Tuning a nanobody against shikimate kinase

The target is shikimate kinase from Bacillales: MLDKPIVLIGFMGTGKSTVCRLLAERLGWSWKDTDEEIERREGRSIPDIFAESGEPAFRAIETQVLADLLDTPKIVLATGGGAVLAEANRQAMLEKGYVVALKAEREQIVSRVRNDPNRPLLQGDVEGNVARLLAARQNAYDFAHLTVDTTRLSAEAVVERIAAARLEAAGNAP

The starting binder is a nanobody: EVQLVESGGGLVQAGGSLRLSCVASGIDIGGLDMAWYRQPPGNERDWVATINFEFIAYADSVKGRFTVSRDNAKNTLYLQMNSLEPEDTATYYCWDYDNNIWGQGTLVTVSS

Computed backbone of the complex, before any changes:
């Protein structure tokens, strides 16, 4: 339990990457972003994986990379927002890790997504598209062991809440 | 209940064009991870194109000839197919990744 991976899930724009790095620093652990690790192992961007090998190949790679990382003790993982949609991924996360969902209010997500130069959105109505995707995924992260609403919390406060909740869960683990 | 219904298939000569539609009900598809697949006669289902919140991707065999798009007002996913070749003959399906729901398919036959 104390060495189990901590797995951050949640919609884009909820602060997973920042919290991931700070939590790993707080614990003296390593950290990885699963999408970055996929790209590193494949030597290709995710859009190129889709184009060259297809969506089914990407989903298989995603599941395998996640499984490998979950076997790593003392690691904090930030995951892609869609990784949780595969049942095999959810089961692996729950079995091998401590799963923490980060949430934020829609307006904050829209602001962060709009201002992120590394997430070019498809053409059209950014606010509308974020609202639709968030609604479609409103319950996708509910399986987590812990949910933290980050809207009015600093990244440091989020980290401390996760650290405290994890220790409490370790005391109750079978 | 989520449903996807494809239409627009038919018989077309090589070099021709078709536009397929996938009308969704029970879910708003704007921004979702949606895809087109095709199943040639007697073969496995092959990935054709994906459109999601962040990017659009195409299989190499259709790149430059096919365009995926969506119309949120009509809750419809489109596949514009140009410069069709006999190898494009297949039943075309749309797919909603979030719900793992497939449409019934629409047949495209490209004659030489």

Numbering is sequential along each chain and follows no antibody scheme. On one side of the site, the binder's framework and second binding loop, CDR2, cover a largely nonpolar target patch of Ile46, Pro47, Phe50 and Pro56. On the other, CDR1 meets the target helix carrying Arg132 and Leu133, while CDR3 reaches target Arg59, Leu85 and Arg137. All structures and effects here are computed by structure prediction, and none is confirmed by experiment.

Trial 1 changes aspartate 28 to tryptophan in CDR1 and asparagine 52 to leucine in CDR2. Asp28 forms a salt bridge with target Arg132, while Asn52 has no consistent partner on the target. The variant scores below the starting design, which stays the running best, and it cannot be placed reliably on the target. Losing the charge pair may be responsible, but the two changes are not separated.

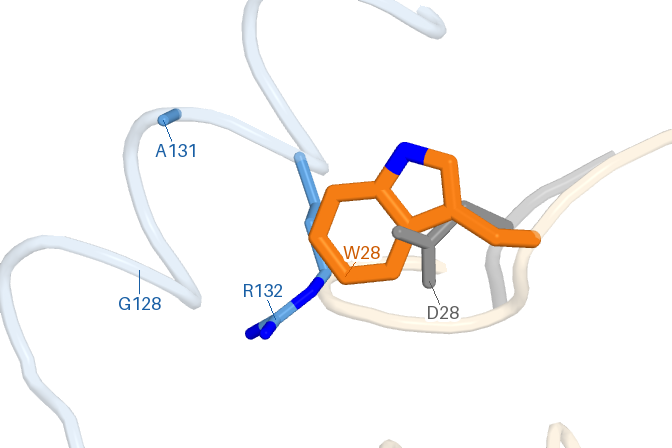
Aspartate 28 to tryptophan is overlaid on the earlier pose near target Arg132, with the old side chain gray, the new one orange and target residues blue. The close-ups each come from a single predicted structure, whose polar contacts are dashed; the discussion ignores those that don't recur across predictions.

Trial 2 changes leucine 32 to isoleucine in CDR1 and glutamate 54 to valine in CDR2. Leu32 rests against target Leu133, and Glu54 pairs with target Arg119. The combination is predicted to be damaging, and its binding geometry is uncertain. Valine cannot make a salt bridge and isoleucine branches closer to the backbone than leucine, so either could contribute.

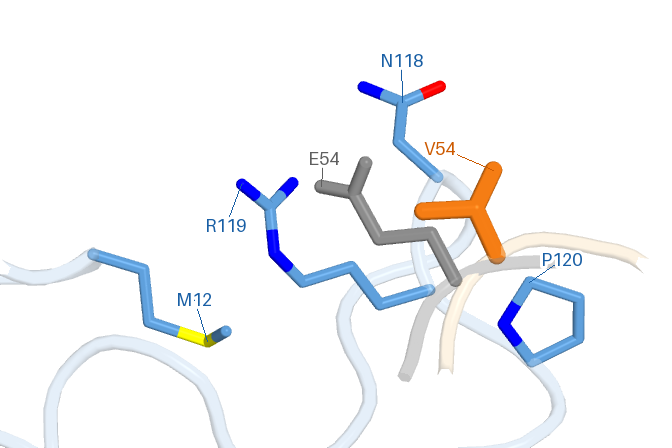
Glutamate 54 to valine is shown with target Met12, Asn118, Arg119 and Pro120.

Trial 3 changes alanine 57 to tryptophan, at a CDR2 position whose methyl group touches target Phe50. Predicted affinity falls, and no dependable complex emerges. A space that suits alanine probably has too little room for an indole ring.

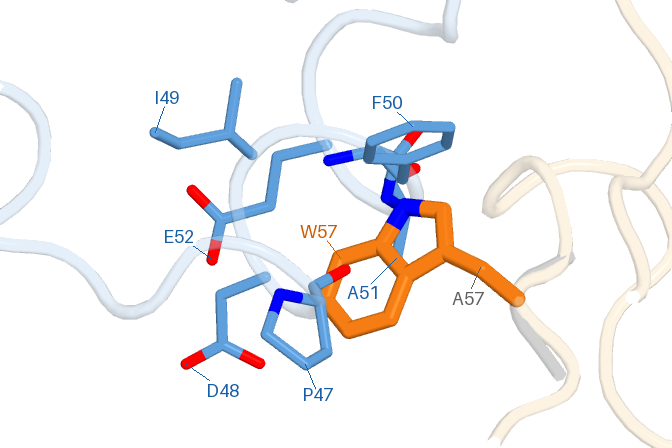
Alanine 57 to tryptophan is overlaid on the earlier pose beside target Pro47, Phe50 and Ala51.

Trial 4 changes the neighboring isoleucine 56 to phenylalanine. Ile56 makes no persistent contact with the target at this stage. The design scores below the running best and has no reliable placement. The contacts do not explain this result.

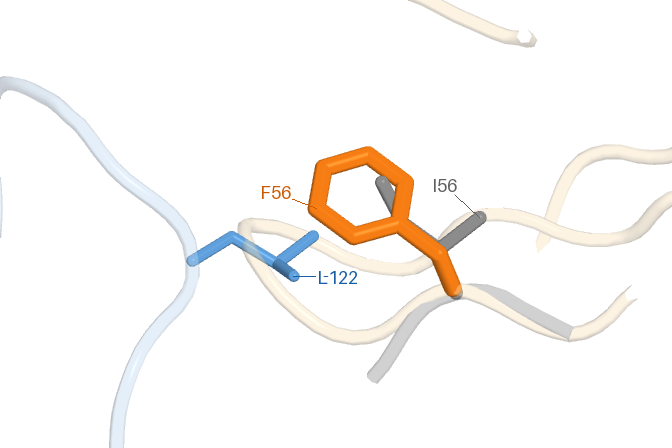
Isoleucine 56 to phenylalanine is overlaid on the earlier pose near target Leu122.

Trial 5 combines alanine 57 to threonine with tyrosine 97 to tryptophan. Ala57 sits on target Phe50, while Tyr97 in CDR3 lies against target Arg59 and Leu85 and hydrogen bonds to the backbone of Gly82. Together the changes lower predicted affinity, leaving the starting design as the running best. The model is too uncertain to give new contacts, though added bulk at either position is a plausible cause.

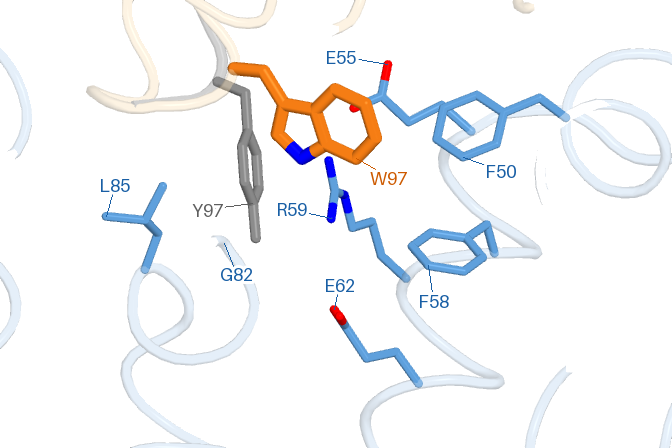
Tyrosine 97 to tryptophan is overlaid on the earlier pose among target Arg59, Gly82 and Leu85.

Trial 6 changes tyrosine 97 to arginine, replacing that same ring beside target Arg59, Gly82 and Leu85. This design scores above the start and becomes the running best. Arg97 keeps both the packing and the backbone hydrogen bond. It also puts positive charge close to target Arg59 and Arg137, and binder Asp33 loses a salt bridge to Arg59, so the contacts do not readily explain the gain. Perhaps a long, flexible side chain presents its hydrogen bond donor to Gly82 more comfortably than a rigid ring does.

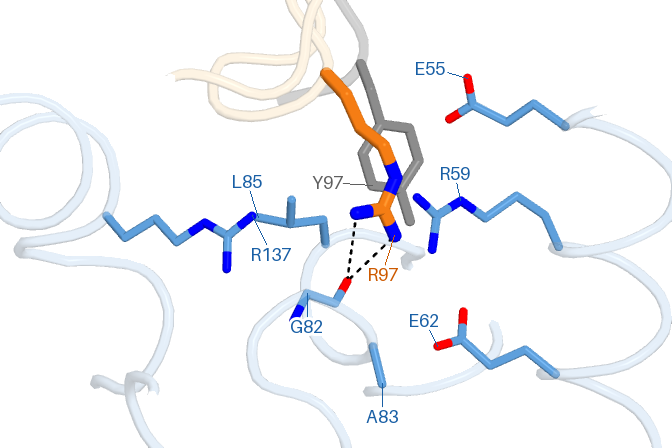
Tyrosine 97 to arginine is shown with target Arg59, Gly82, Leu85 and Arg137.

Trial 7, with Arg97 carried forward, changes glycine 30 to lysine in CDR1 and phenylalanine 55 to proline in CDR2. Gly30 makes a backbone hydrogen bond to target Arg132, and Phe55 covers target Ile46, Pro47 and Phe50. Predicted affinity falls sharply, and the binder finds no well-defined position. Proline removes the aromatic surface and constrains the backbone, while lysine may be repelled by Arg132. The trial cannot divide the loss between them.

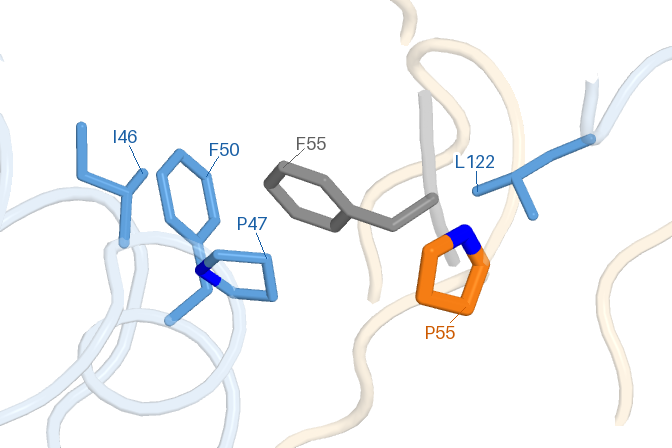
Phenylalanine 55 to proline is overlaid on the earlier pose against target Ile46, Pro47 and Phe50.

Trial 8 changes leucine 32 to phenylalanine. In the running best, Leu32 touches target Leu133 and Ala136. The change is predicted to be strongly advantageous and is carried forward with Arg97. Phe32 lies against target Asn129 and Leu133. Elsewhere, binder Asn72 gains a hydrogen bond to Asn129, and binder Arg97 is no longer close to target Arg137. The broad, flat ring probably covers this face of the helix better and may adjust how the whole nanobody sits.

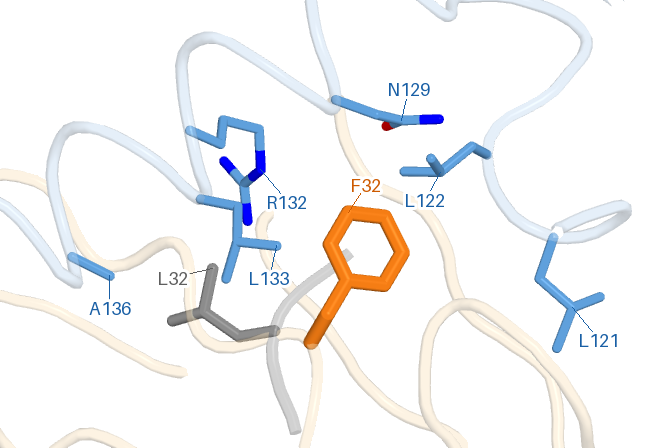
Leucine 32 to phenylalanine is shown with target Asn129, Arg132, Leu133 and Ala136.

Trial 9 changes isoleucine 29 to glutamate in CDR1, where Ile29 makes a backbone hydrogen bond to target Arg132. The variant scores about level with the running best and is not kept. Glu29 leans on Arg132 without forming a salt bridge, binder Gly30 picks up a backbone hydrogen bond to that arginine, and binder Arg97 again approaches target Arg137. Placing an opposite charge beside an arginine seems insufficient by itself to help.

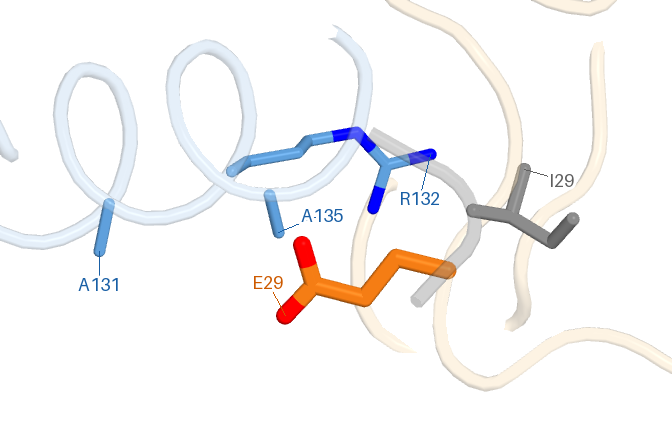
Isoleucine 29 to glutamate is shown with target Ala131, Arg132 and Ala135.

Trial 10 changes arginine 97 to tyrosine, restoring the original residue with Phe32 now present. Arg97 contacts target Arg59 and Leu85 and hydrogen bonds to the Gly82 backbone. The design scores far below the running best, with no trustworthy arrangement of the two proteins. This agrees with trial 6 and suggests that Phe32 does not make the arginine dispensable.

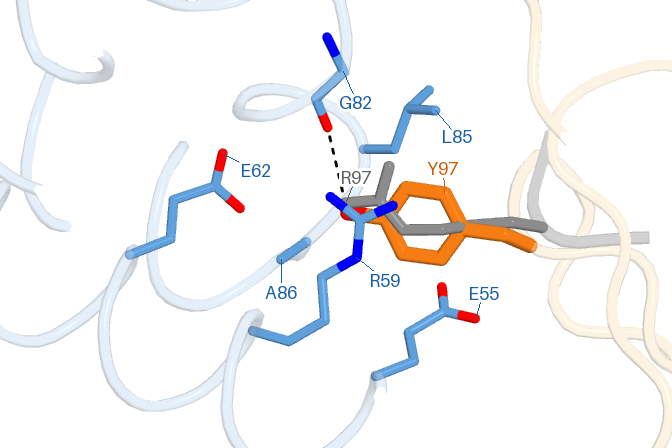
Arginine 97 to tyrosine is shown with target Arg59, Glu62, Gly82 and Leu85.

Trial 11 changes arginine 97 to serine, starting from those same contacts. Predicted affinity drops steeply, and the complex is poorly defined. Serine can donate a hydrogen bond but is probably too short to reach target Gly82 or cover Leu85. Since the larger tyrosine also trails arginine, the preference may reflect reach combined with flexibility or charge.

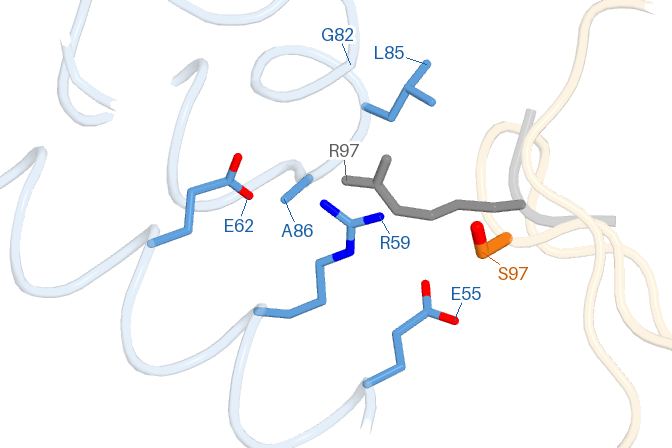
Arginine 97 to serine is overlaid on the earlier pose among target Arg59, Gly82 and Leu85.

Trial 12 changes phenylalanine 55 to leucine, where the ring meets target Ile46, Pro47 and Phe50. This is predicted to be severely damaging, and no new contacts can be assigned with confidence. Leucine is still hydrophobic, so the patch appears to need the size or flatness of an aromatic ring, which packs well against proline and phenylalanine. The proline variant in trial 7 fits this reading.

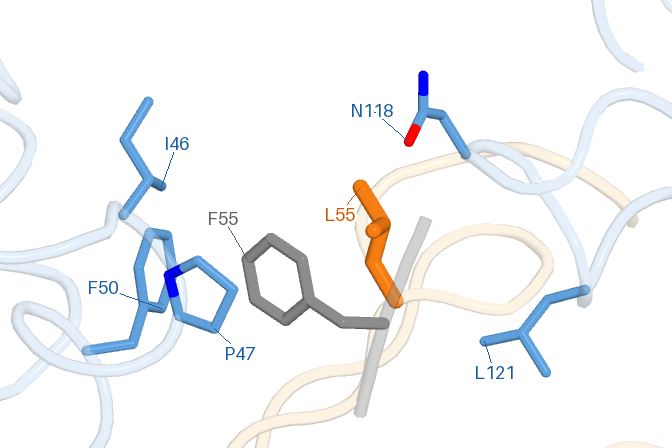
Phenylalanine 55 to leucine is overlaid on the earlier pose beside target Ile46, Pro47 and Phe50.

Trial 13 pairs isoleucine 56 to serine with arginine 97 to tyrosine. Ile56 now touches target Leu121, and Arg97 holds its contacts with target Arg59, Gly82 and Leu85. The pair scores far below the running best and yields no convincing complex. Tyrosine alone causes a large loss in trial 10, so little can be concluded about the serine.

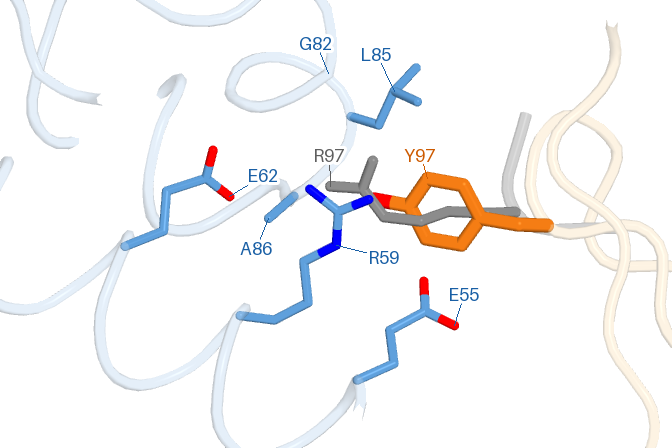
Arginine 97 to tyrosine is shown among target Glu55, Arg59, Gly82 and Leu85.

Trial 14 changes glycine 30 to asparagine. In the running best, Gly30 only grazes target Arg132 and Ala136. The change is predicted to be tolerated, with essentially no effect, and glycine stays. Asn30 merely brushes Arg132, which suggests that its side chain has room but little to engage.

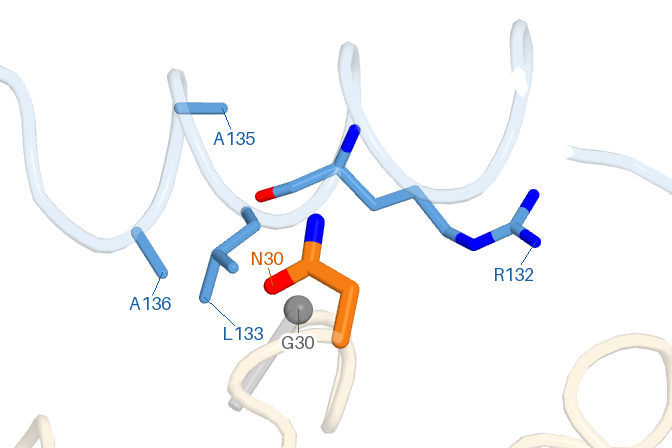
Glycine 30 to asparagine is shown near target Arg132 and Ala136.

Trial 15 changes phenylalanine 53 to isoleucine in CDR2 and tryptophan 95 to tyrosine in CDR3. Phe53 nestles against target Met12, Leu122 and Leu133 and shares a backbone hydrogen bond with Leu121, while Trp95 has only marginal contact with target Glu55. Predicted affinity rises, and both changes enter the running best. Ile53 keeps Met12, Leu122 and the hydrogen bond, exchanging Leu133 for target Arg119. Tyr95 has no lasting target contact. Isoleucine may fit this spot better, but neither change is tested alone, so the credit belongs to the pair.

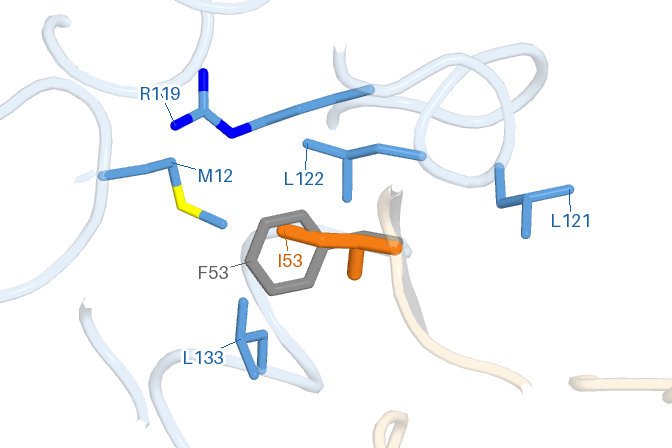
Phenylalanine 53 to isoleucine is shown with target Met12, Arg119, Leu121, Leu122 and Leu133.

The overall best carries Phe32, Ile53, Tyr95 and Arg97, scores far above the start and has a confidently predicted interface: EVQLVESGGGLVQAGGSLRLSCVASGIDIGGFDMAWYRQPPGNERDWVATINIEFIAYADSVKGRFTVSRDNAKNTLYLQMNSLEPEDTATYYCYDRDNNIWGQGTLVTVSS

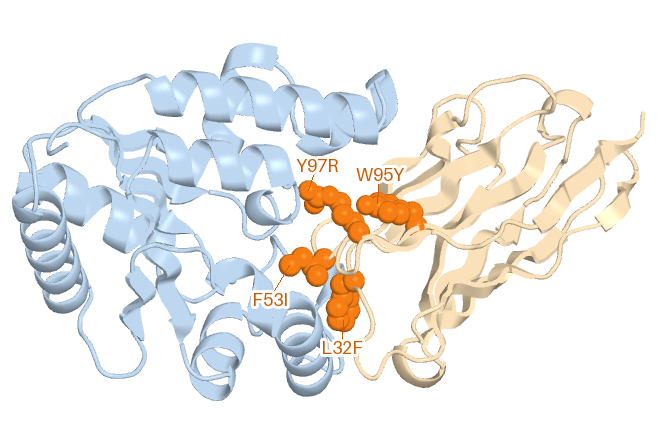
The final complex shows the target in pale blue and the binder in pale orange, with side chains that differ from the start as orange spheres.

Against this target, the predictions most clearly favor phenylalanine at binder position 32 on the target helix at Asn129 and Leu133, an aromatic ring at 55 over target Ile46, Pro47 and Phe50, and arginine at 97 reaching along target Arg59 and Leu85 to the Gly82 backbone. They also favor a small residue at 57 against target Phe50, isoleucine at 56 beside target Leu121, and isoleucine at 53 together with tyrosine at 95.

Untested binder residues complete the modelled interface. Tyr37, Trp47 and Thr50 cover the surface around target Phe50 and Pro56, Asn72 hydrogen bonds to target Asn129, and in the final complex Asp33 and Asp98 form salt bridges with target Arg59 and Arg137, respectively. Binder positions 29 and 30 accept the polar changes tried, without benefit. The predictions argue against removing the ring at 55, putting bulky aromatics at 56 or 57, and replacing Arg97 with tyrosine or serine. Hydrophobic replacements for binder Asp28 and Glu54 also look unfavorable, though each is tried only alongside another change.